# Editing a minibinder against a hemerythrin-like protein

The target is a hemerythrin-like domain-containing protein from Burkholderiales.

Target sequence: MMTLSWSDSLTLGVPVLDRMHREFVQRLARVQDADNEHLEPAWRALVEHAAEVFGAEDEWMQATGHAGAASHRSKHHVVLEVMREGLLQAGEGRLLQVREMARQLGSWFVHHVQTLDAALALHLRNTGVDQADSARQVTSSHGPPERILQPVP

Starting binder: MARYKKLGEELIEILKKEIDLKEIILLYALFIAAFSKRDKDVQEYIKEFFKEMRKEYDKIMKEKQ

Modelled complex:
């Protein structure tokens, strides 16, 4: 495949999730296609997007009382910290390490979407209406909700 | 505490509770990709971390009987 591409196996049926996950795949593909000169900025863009995706998912899990929230969030934290280490290594010129991280990240992302994010998507569909009031209370103690309510890219 | 040690401890705690062993293997692979070729101190930690991960993995496989 010329670049990583979106496939139906990654579609969860929640438009905001599918949009964020598609962008993750696109940014990871840009990392995989980047030459050495462009690798660091491509990786940085991926890290920034990953922080947005994981942050939004973590907020939704907290706001809706998802039973798997703590476990799911802890995995996001590990992956994001690994990605931030990759950014430091890119700045140090350790580009082969960054490319290895990108390869492993792709394998992890596909599995993670198909398992934990699939469970989250099901949870959001099945409890979203009844969780609106509970989510509002949790959101006020946590702060404003993330950009999930913004339709702009 | 050094970032890799804190993260390694988080991975051990995840493994203790995790049902999906493929997720753990993939998280471990990411951790190793990030840290396995850093300073000698990091490499020493990775050796001990691997021993502990294997120990917890063996417990889980036994408990899944």

Every structure and outcome here is a computed prediction, not a laboratory measurement.

## p.Ile14Ser and p.Ala34Leu

Problem: Binder Ile14, in helix 1, rests against target Ser74 and Lys75. Ala34, in helix 2, touches target Val82 and Met101, and its backbone hydrogen-bonds to Gln89. Is this mutant predicted to bind more strongly than the starting design?

Solution: No, it appears to bind far more weakly, with no reliable placement on the target. Serine may give up packing, or leucine may crowd a tight site.

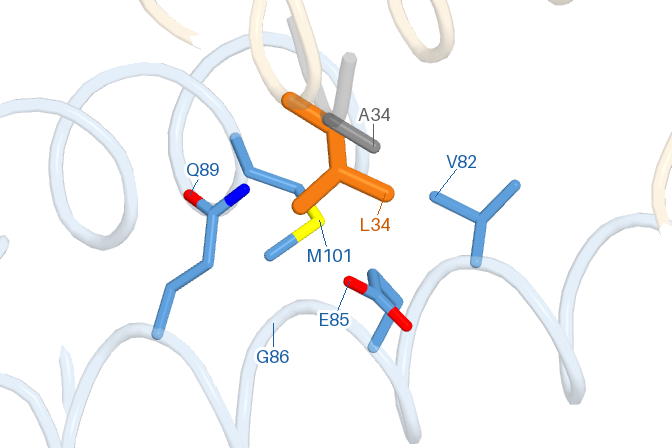
Edit p.Ala34Leu near target Val82, Gln89 and Met101, with the old side chain gray, the new one orange and target residues blue. In every panel, a dashed line is a polar contact in that particular model; only those that persist from model to model count as bonds in the text.

## p.Lys22Arg, p.Leu30Ser and p.Phe35Tyr

Problem: In binder helix 2, Lys22 touches target His111, Phe35 touches Glu85, and Leu30 nestles among Val79, Val82, Gln104, Leu105 and Trp108. Do these edits leave predicted binding unchanged?

Solution: No, it goes down sharply, and no dependable complex emerges. Small, polar serine in Leu30's largely hydrophobic pocket is the likeliest cause, though it is not tested alone.

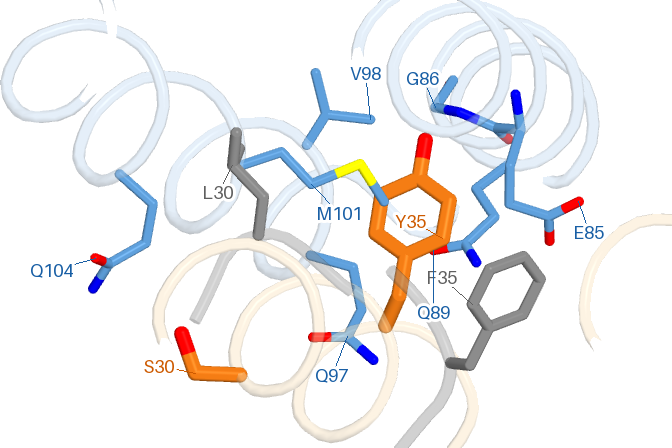
Edits p.Leu30Ser and p.Phe35Tyr, overlaid on the earlier design's pose, near target Glu85, Met101 and Gln104.

## p.Asp20Thr, p.Leu27Phe and p.Ala34Leu

Problem: Binder loop residue Asp20 hydrogen-bonds to target His111. Leu27, in helix 2, lies against target Lys75 and Trp108, and Ala34 against Val82 and Met101. Indicate whether these edits raise, lower or preserve predicted binding.

Solution: They lower it greatly, leaving the binder's position uncertain. Leu34 recurs, suggesting crowding, but the other edits may contribute.

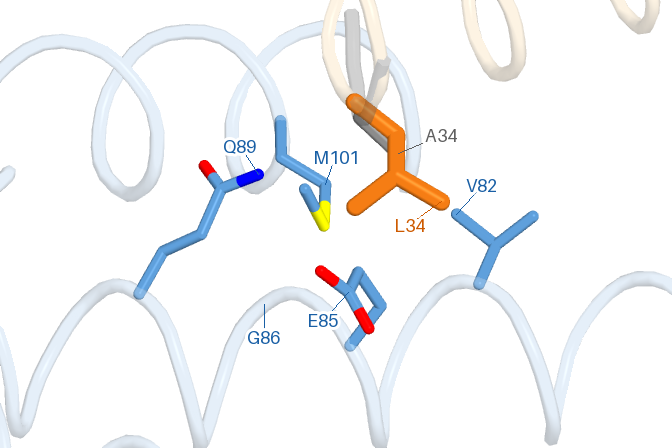
Edit p.Ala34Leu beside target Val82, Glu85, Gln89 and Met101.

## p.Ala29Asn

Problem: Binder Ala29, in helix 2, touches target Gln104. Is the mutant predicted to bind more strongly?

Solution: Yes, it appears to, and it becomes the current lead. Asn29 still touches Gln104, while binder Leu11 loses contact with target Val78. An amide may suit this polar neighbor, but the contacts do not explain the gain.

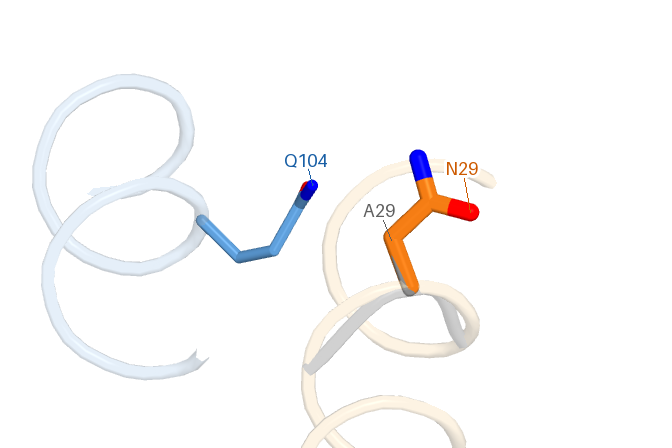
Edit p.Ala29Asn beside target Gln104.

## p.Leu30Ile, p.Ala33Arg and p.Ala34Tyr

Problem: Binder Leu30 fills the pocket by target Val79 and Leu105. Ala33 touches target Glu100 and Met101, Ala34 touches Met101, and their backbones hydrogen-bond to Gln97 and Gln89, respectively. Do these edits leave predicted binding unchanged from the current lead?

Solution: No, it drops steeply, with no trustworthy binding arrangement. Large replacements for the alanines may hold helix 2 away, and isoleucine's branching may fit the pocket poorly.

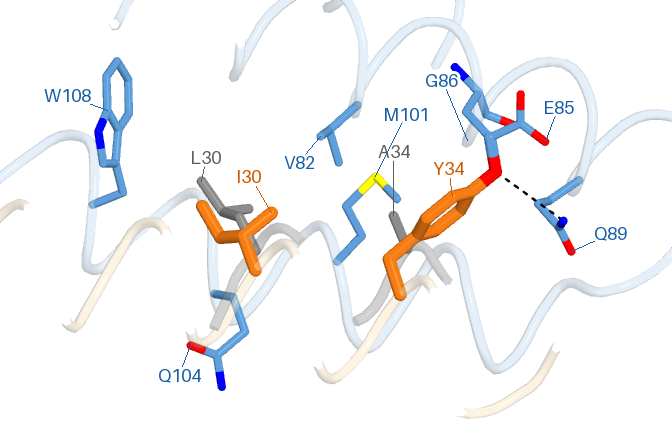
Edits p.Ala34Tyr and p.Leu30Ile near target Val82, Met101 and Trp108.

## p.Ala33Tyr and p.Ala34Tyr

Problem: Both binder alanines sit against target Met101, with backbone hydrogen bonds to Gln97 and Gln89. Indicate whether two tyrosines raise, lower or preserve predicted binding.

Solution: They lower it greatly. Tyr33 touches target Glu100 and Tyr34 touches Val82 and Glu85, but both Met101 contacts and both backbone bonds disappear. Binder Leu30 also loses target Trp108, and Lys37 its backbone bond to Arg94, although Tyr4 gains a hydrogen bond to Glu85. The rings probably prevent helix 2 from seating closely.

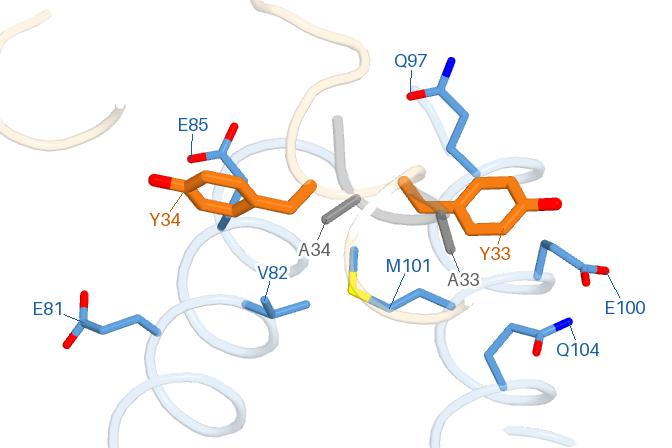
Edits p.Ala33Tyr and p.Ala34Tyr near target Val82, Glu85, Glu100 and Met101.

## p.Leu30Val

Problem: Binder Leu30 contacts target Val79, Val82, Gln104, Leu105 and Trp108. Is the valine mutant predicted to bind more strongly?

Solution: No, it appears to bind more weakly. Val30 keeps the other contacts but misses Val79 and Leu105. This lone edit suggests that the pocket needs leucine's reach as well as its hydrophobicity.

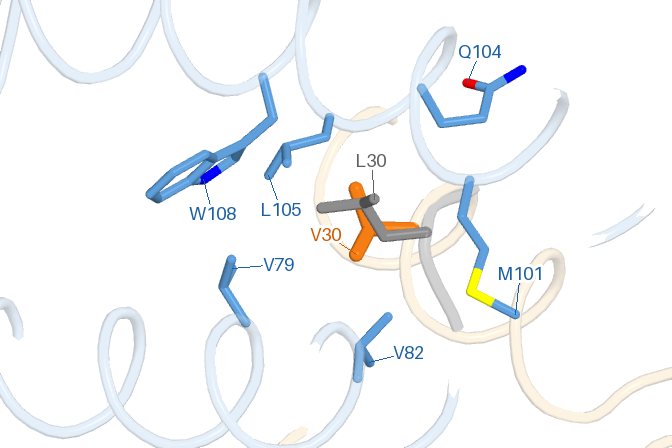
Edit p.Leu30Val among target Val79, Val82, Leu105 and Trp108.

## p.Ile14Met and p.Glu18Asp

Problem: Binder Ile14 leans on target Ser74 and Lys75, while loop residue Glu18 forms a salt bridge with Lys75. Do these edits leave predicted binding unchanged?

Solution: No, it goes up, and both edits enter the current lead. Met14 keeps the same neighbors. Asp18 retains the bridge and adds a hydrogen bond to target Ser71, and binder Glu23 gains packing against target Trp108. The shorter acid may be better placed, though flexible methionine could also help.

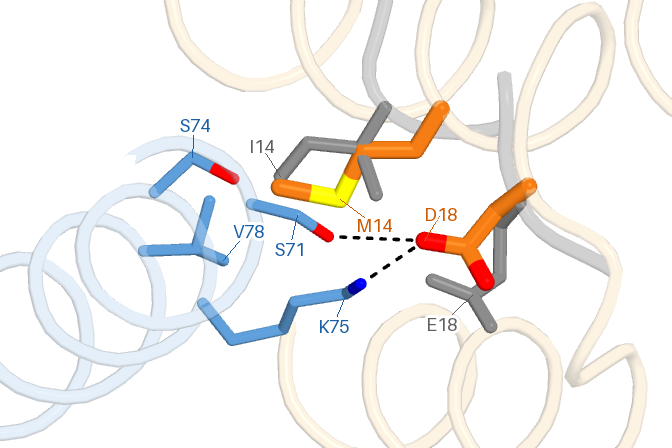
Edits p.Ile14Met and p.Glu18Asp near target Ser71, Ser74 and Lys75.

## p.Ile24Gly and p.Leu27Ala

Problem: In binder helix 2, Ile24 only grazes target Lys75, while Leu27 presses against Lys75 and Trp108. Indicate whether these edits raise, lower or preserve predicted binding.

Solution: They lower it drastically, and no convincing docked structure appears. Alanine probably leaves a gap beside Trp108, and glycine may loosen the helix.

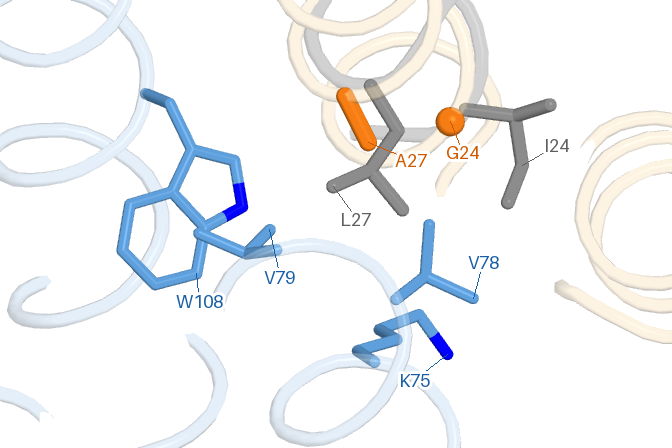
Edits p.Leu27Ala and p.Ile24Gly near target Lys75, Val79 and Trp108.

## p.Lys64Met

Problem: Binder Lys64, in helix 3, has no lasting target contact. Is the mutant predicted to bind more strongly?

Solution: No, it appears comparable, so the current lead stays. Met64 also makes no steady contact, which probably explains the indifference.

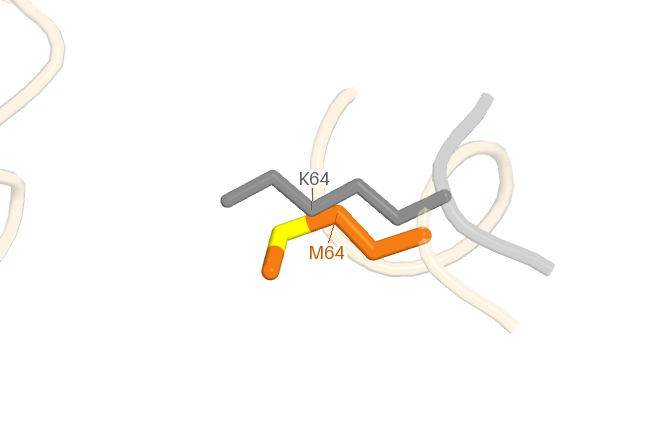
Edit p.Lys64Met, with no target residue close enough to draw.

## p.Glu23His, p.Asn29Thr and p.Lys37Ser

Problem: Binder Glu23, in helix 2, touches target Lys75, Trp108 and His111 and hydrogen-bonds to Trp108 and His112. Asn29 touches target Gln104, and loop residue Lys37 touches Gln97. Do these edits leave predicted binding unchanged?

Solution: No, it goes down. His23 reaches target Leu116 and keeps the Trp108 hydrogen bond, but loses packing there and the bond to His112. Thr29 hydrogen-bonds to target Gln104, and Ser37's backbone to Arg94. Binder Arg3 and Arg38 gain salt bridges. Losing the acid near Lys75 may outweigh these additions, but no edit is isolated.

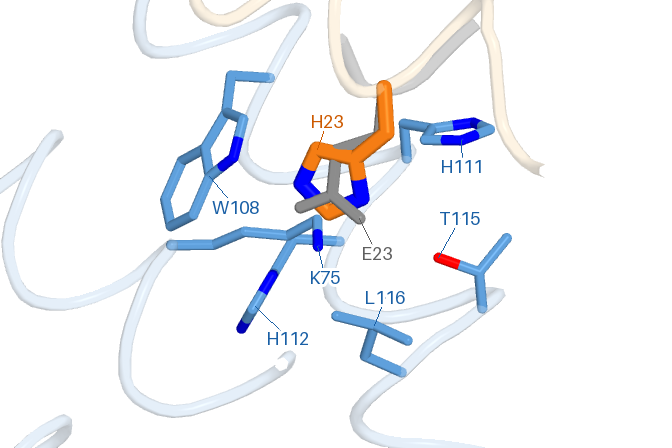
Edit p.Glu23His among target Lys75, Trp108, His111, His112 and Leu116.

## p.Arg3Leu, p.Glu10Ile and p.Phe49Leu

Problem: In binder helix 1, Arg3 forms a salt bridge with target Glu85 and Glu10 hydrogen-bonds to His77. Phe49, in helix 3, has no steady target contact. Indicate whether these edits raise, lower or preserve predicted binding.

Solution: They raise it, and all three join the current lead. Leu3 lies against target Glu81, Ile10 covers Val78, and Leu49 stays off the interface. Burying nonpolar surface may be worth more than the lost polar links, though the credit cannot be divided.

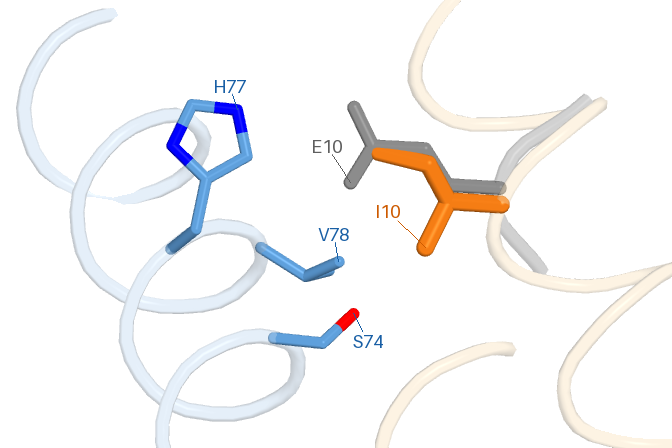
Edit p.Glu10Ile near target Ser74, His77 and Val78.

## p.Lys22Glu and p.Gln43Ser

Problem: Binder Lys22 rests on target His111, while Gln43, in helix 3, has no regular partner on the target. Is the mutant predicted to bind more strongly?

Solution: No, it appears comparable, and neither edit is kept. Glu22 still touches His111, and Ser43 adds no contact. The charge at position 22 seems to matter little.

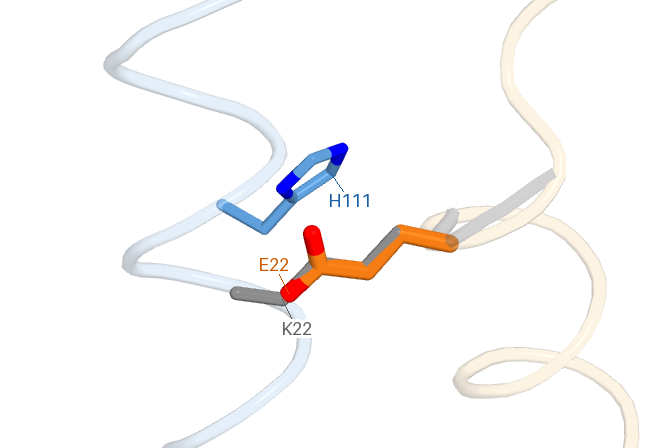
Edit p.Lys22Glu beside target His111.

## p.Leu27Phe, p.Ala33Gly and p.Arg38Ser

Problem: Binder Leu27 touches target Lys75 and Trp108, and Ala33 touches Glu100 and Met101. Loop residue Arg38 forms a salt bridge with target Glu85, close to the like-charged Arg94. Do these edits leave predicted binding unchanged?

Solution: No, it falls a long way. Phe27 additionally reaches target Val78 and Val79, but Gly33 has only a backbone bond to Gln97, and Ser38 loses the bridge. Binder Glu23 gains a salt bridge to target Lys75 but loses Trp108. The ring may displace its neighbors while the smaller residues give up useful contacts.

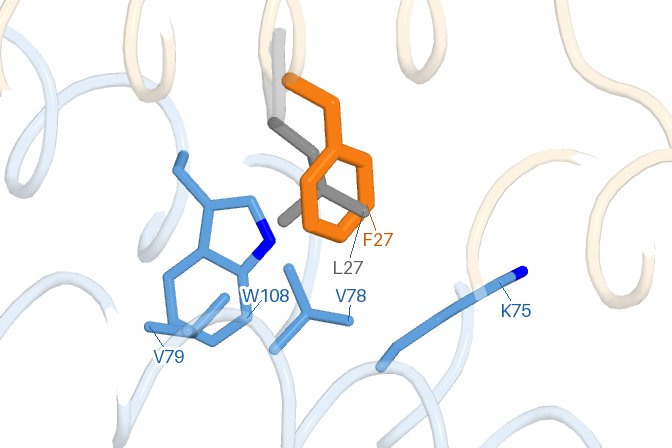
Edit p.Leu27Phe among target Lys75, Val78, Val79 and Trp108.

## p.Glu13Asp

Problem: Binder Glu13, in helix 1, makes no consistent target contact. Indicate whether this edit raises, lowers or preserves predicted binding.

Solution: It roughly preserves it, and is not adopted. Asp13 keeps the charge and likewise engages nothing steadily, so little change is expected.

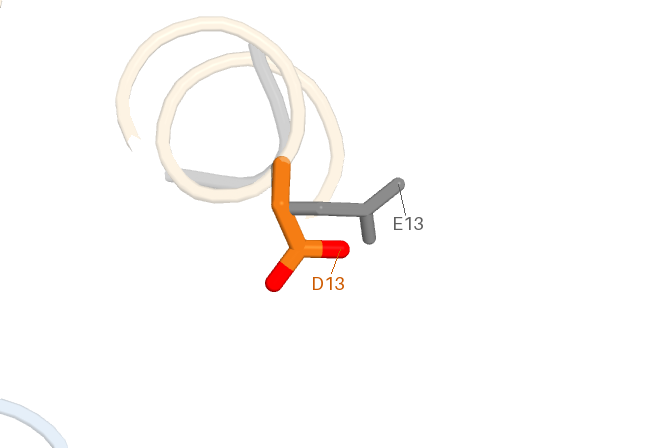
Edit p.Glu13Asp, with no target residue within drawing range.

## p.Arg54Lys

Problem: Binder Arg54, in helix 3, has no persistent target contact. Is the mutant predicted to bind more strongly?

Solution: No, it appears comparable, and the current lead stands. Lys54 also stays off the interface, probably making this exchange of positive side chains neutral.

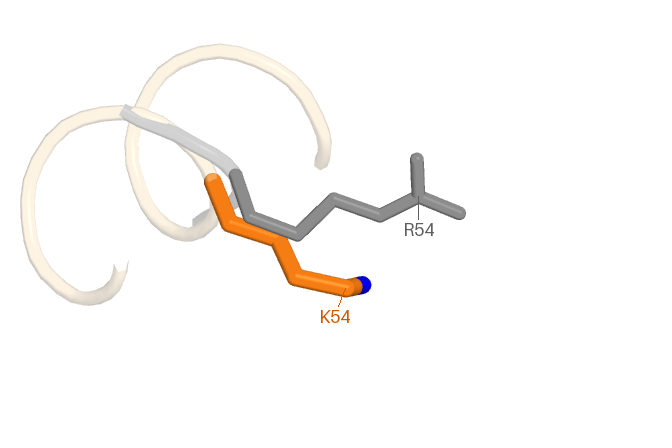
Edit p.Arg54Lys, with no target residue near enough to show.

## What this target wants from a binder

The best design carries p.Arg3Leu, p.Glu10Ile, p.Ile14Met, p.Glu18Asp, p.Ala29Asn and p.Phe49Leu. Its predicted binding is far better than the starting design's, and its interface is modelled with confidence.

Final binder: MALYKKLGEILIEMLKKDIDLKEIILLYNLFIAAFSKRDKDVQEYIKELFKEMRKEYDKIMKEKQ

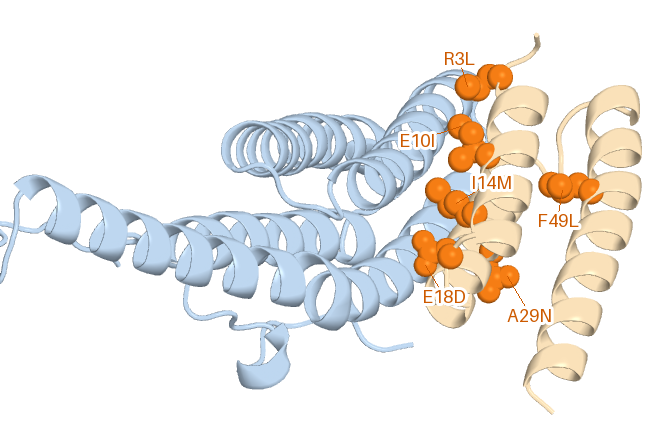
The final complex, with the target pale blue, the binder pale orange and side chains that differ from the start as orange spheres.

Along binder helix 2, the predictions favor leucines at 26 and 27 against target Trp108, and at 30 reaching Val79 and Leu105. They favor alanines at 33 and 34, close to target Met101, and asparagine over alanine at 29.

On helix 1, they favor nonpolar side chains at 3, 7, 10 and 14, along the target stretch from Ser74 to Glu81. Polar links surround this core: binder Asp18 to target Ser71 and Lys75, Asp20 to His111, Glu23 to Trp108 and His112, and Arg38 to Glu85. Conservative edits away from the interface change little.

The predictions argue against shortening binder Leu30. On the weaker evidence of combined edits, they also disfavor bulk at 33 and 34, glycine in helix 2, and either shrinking or enlarging Leu27.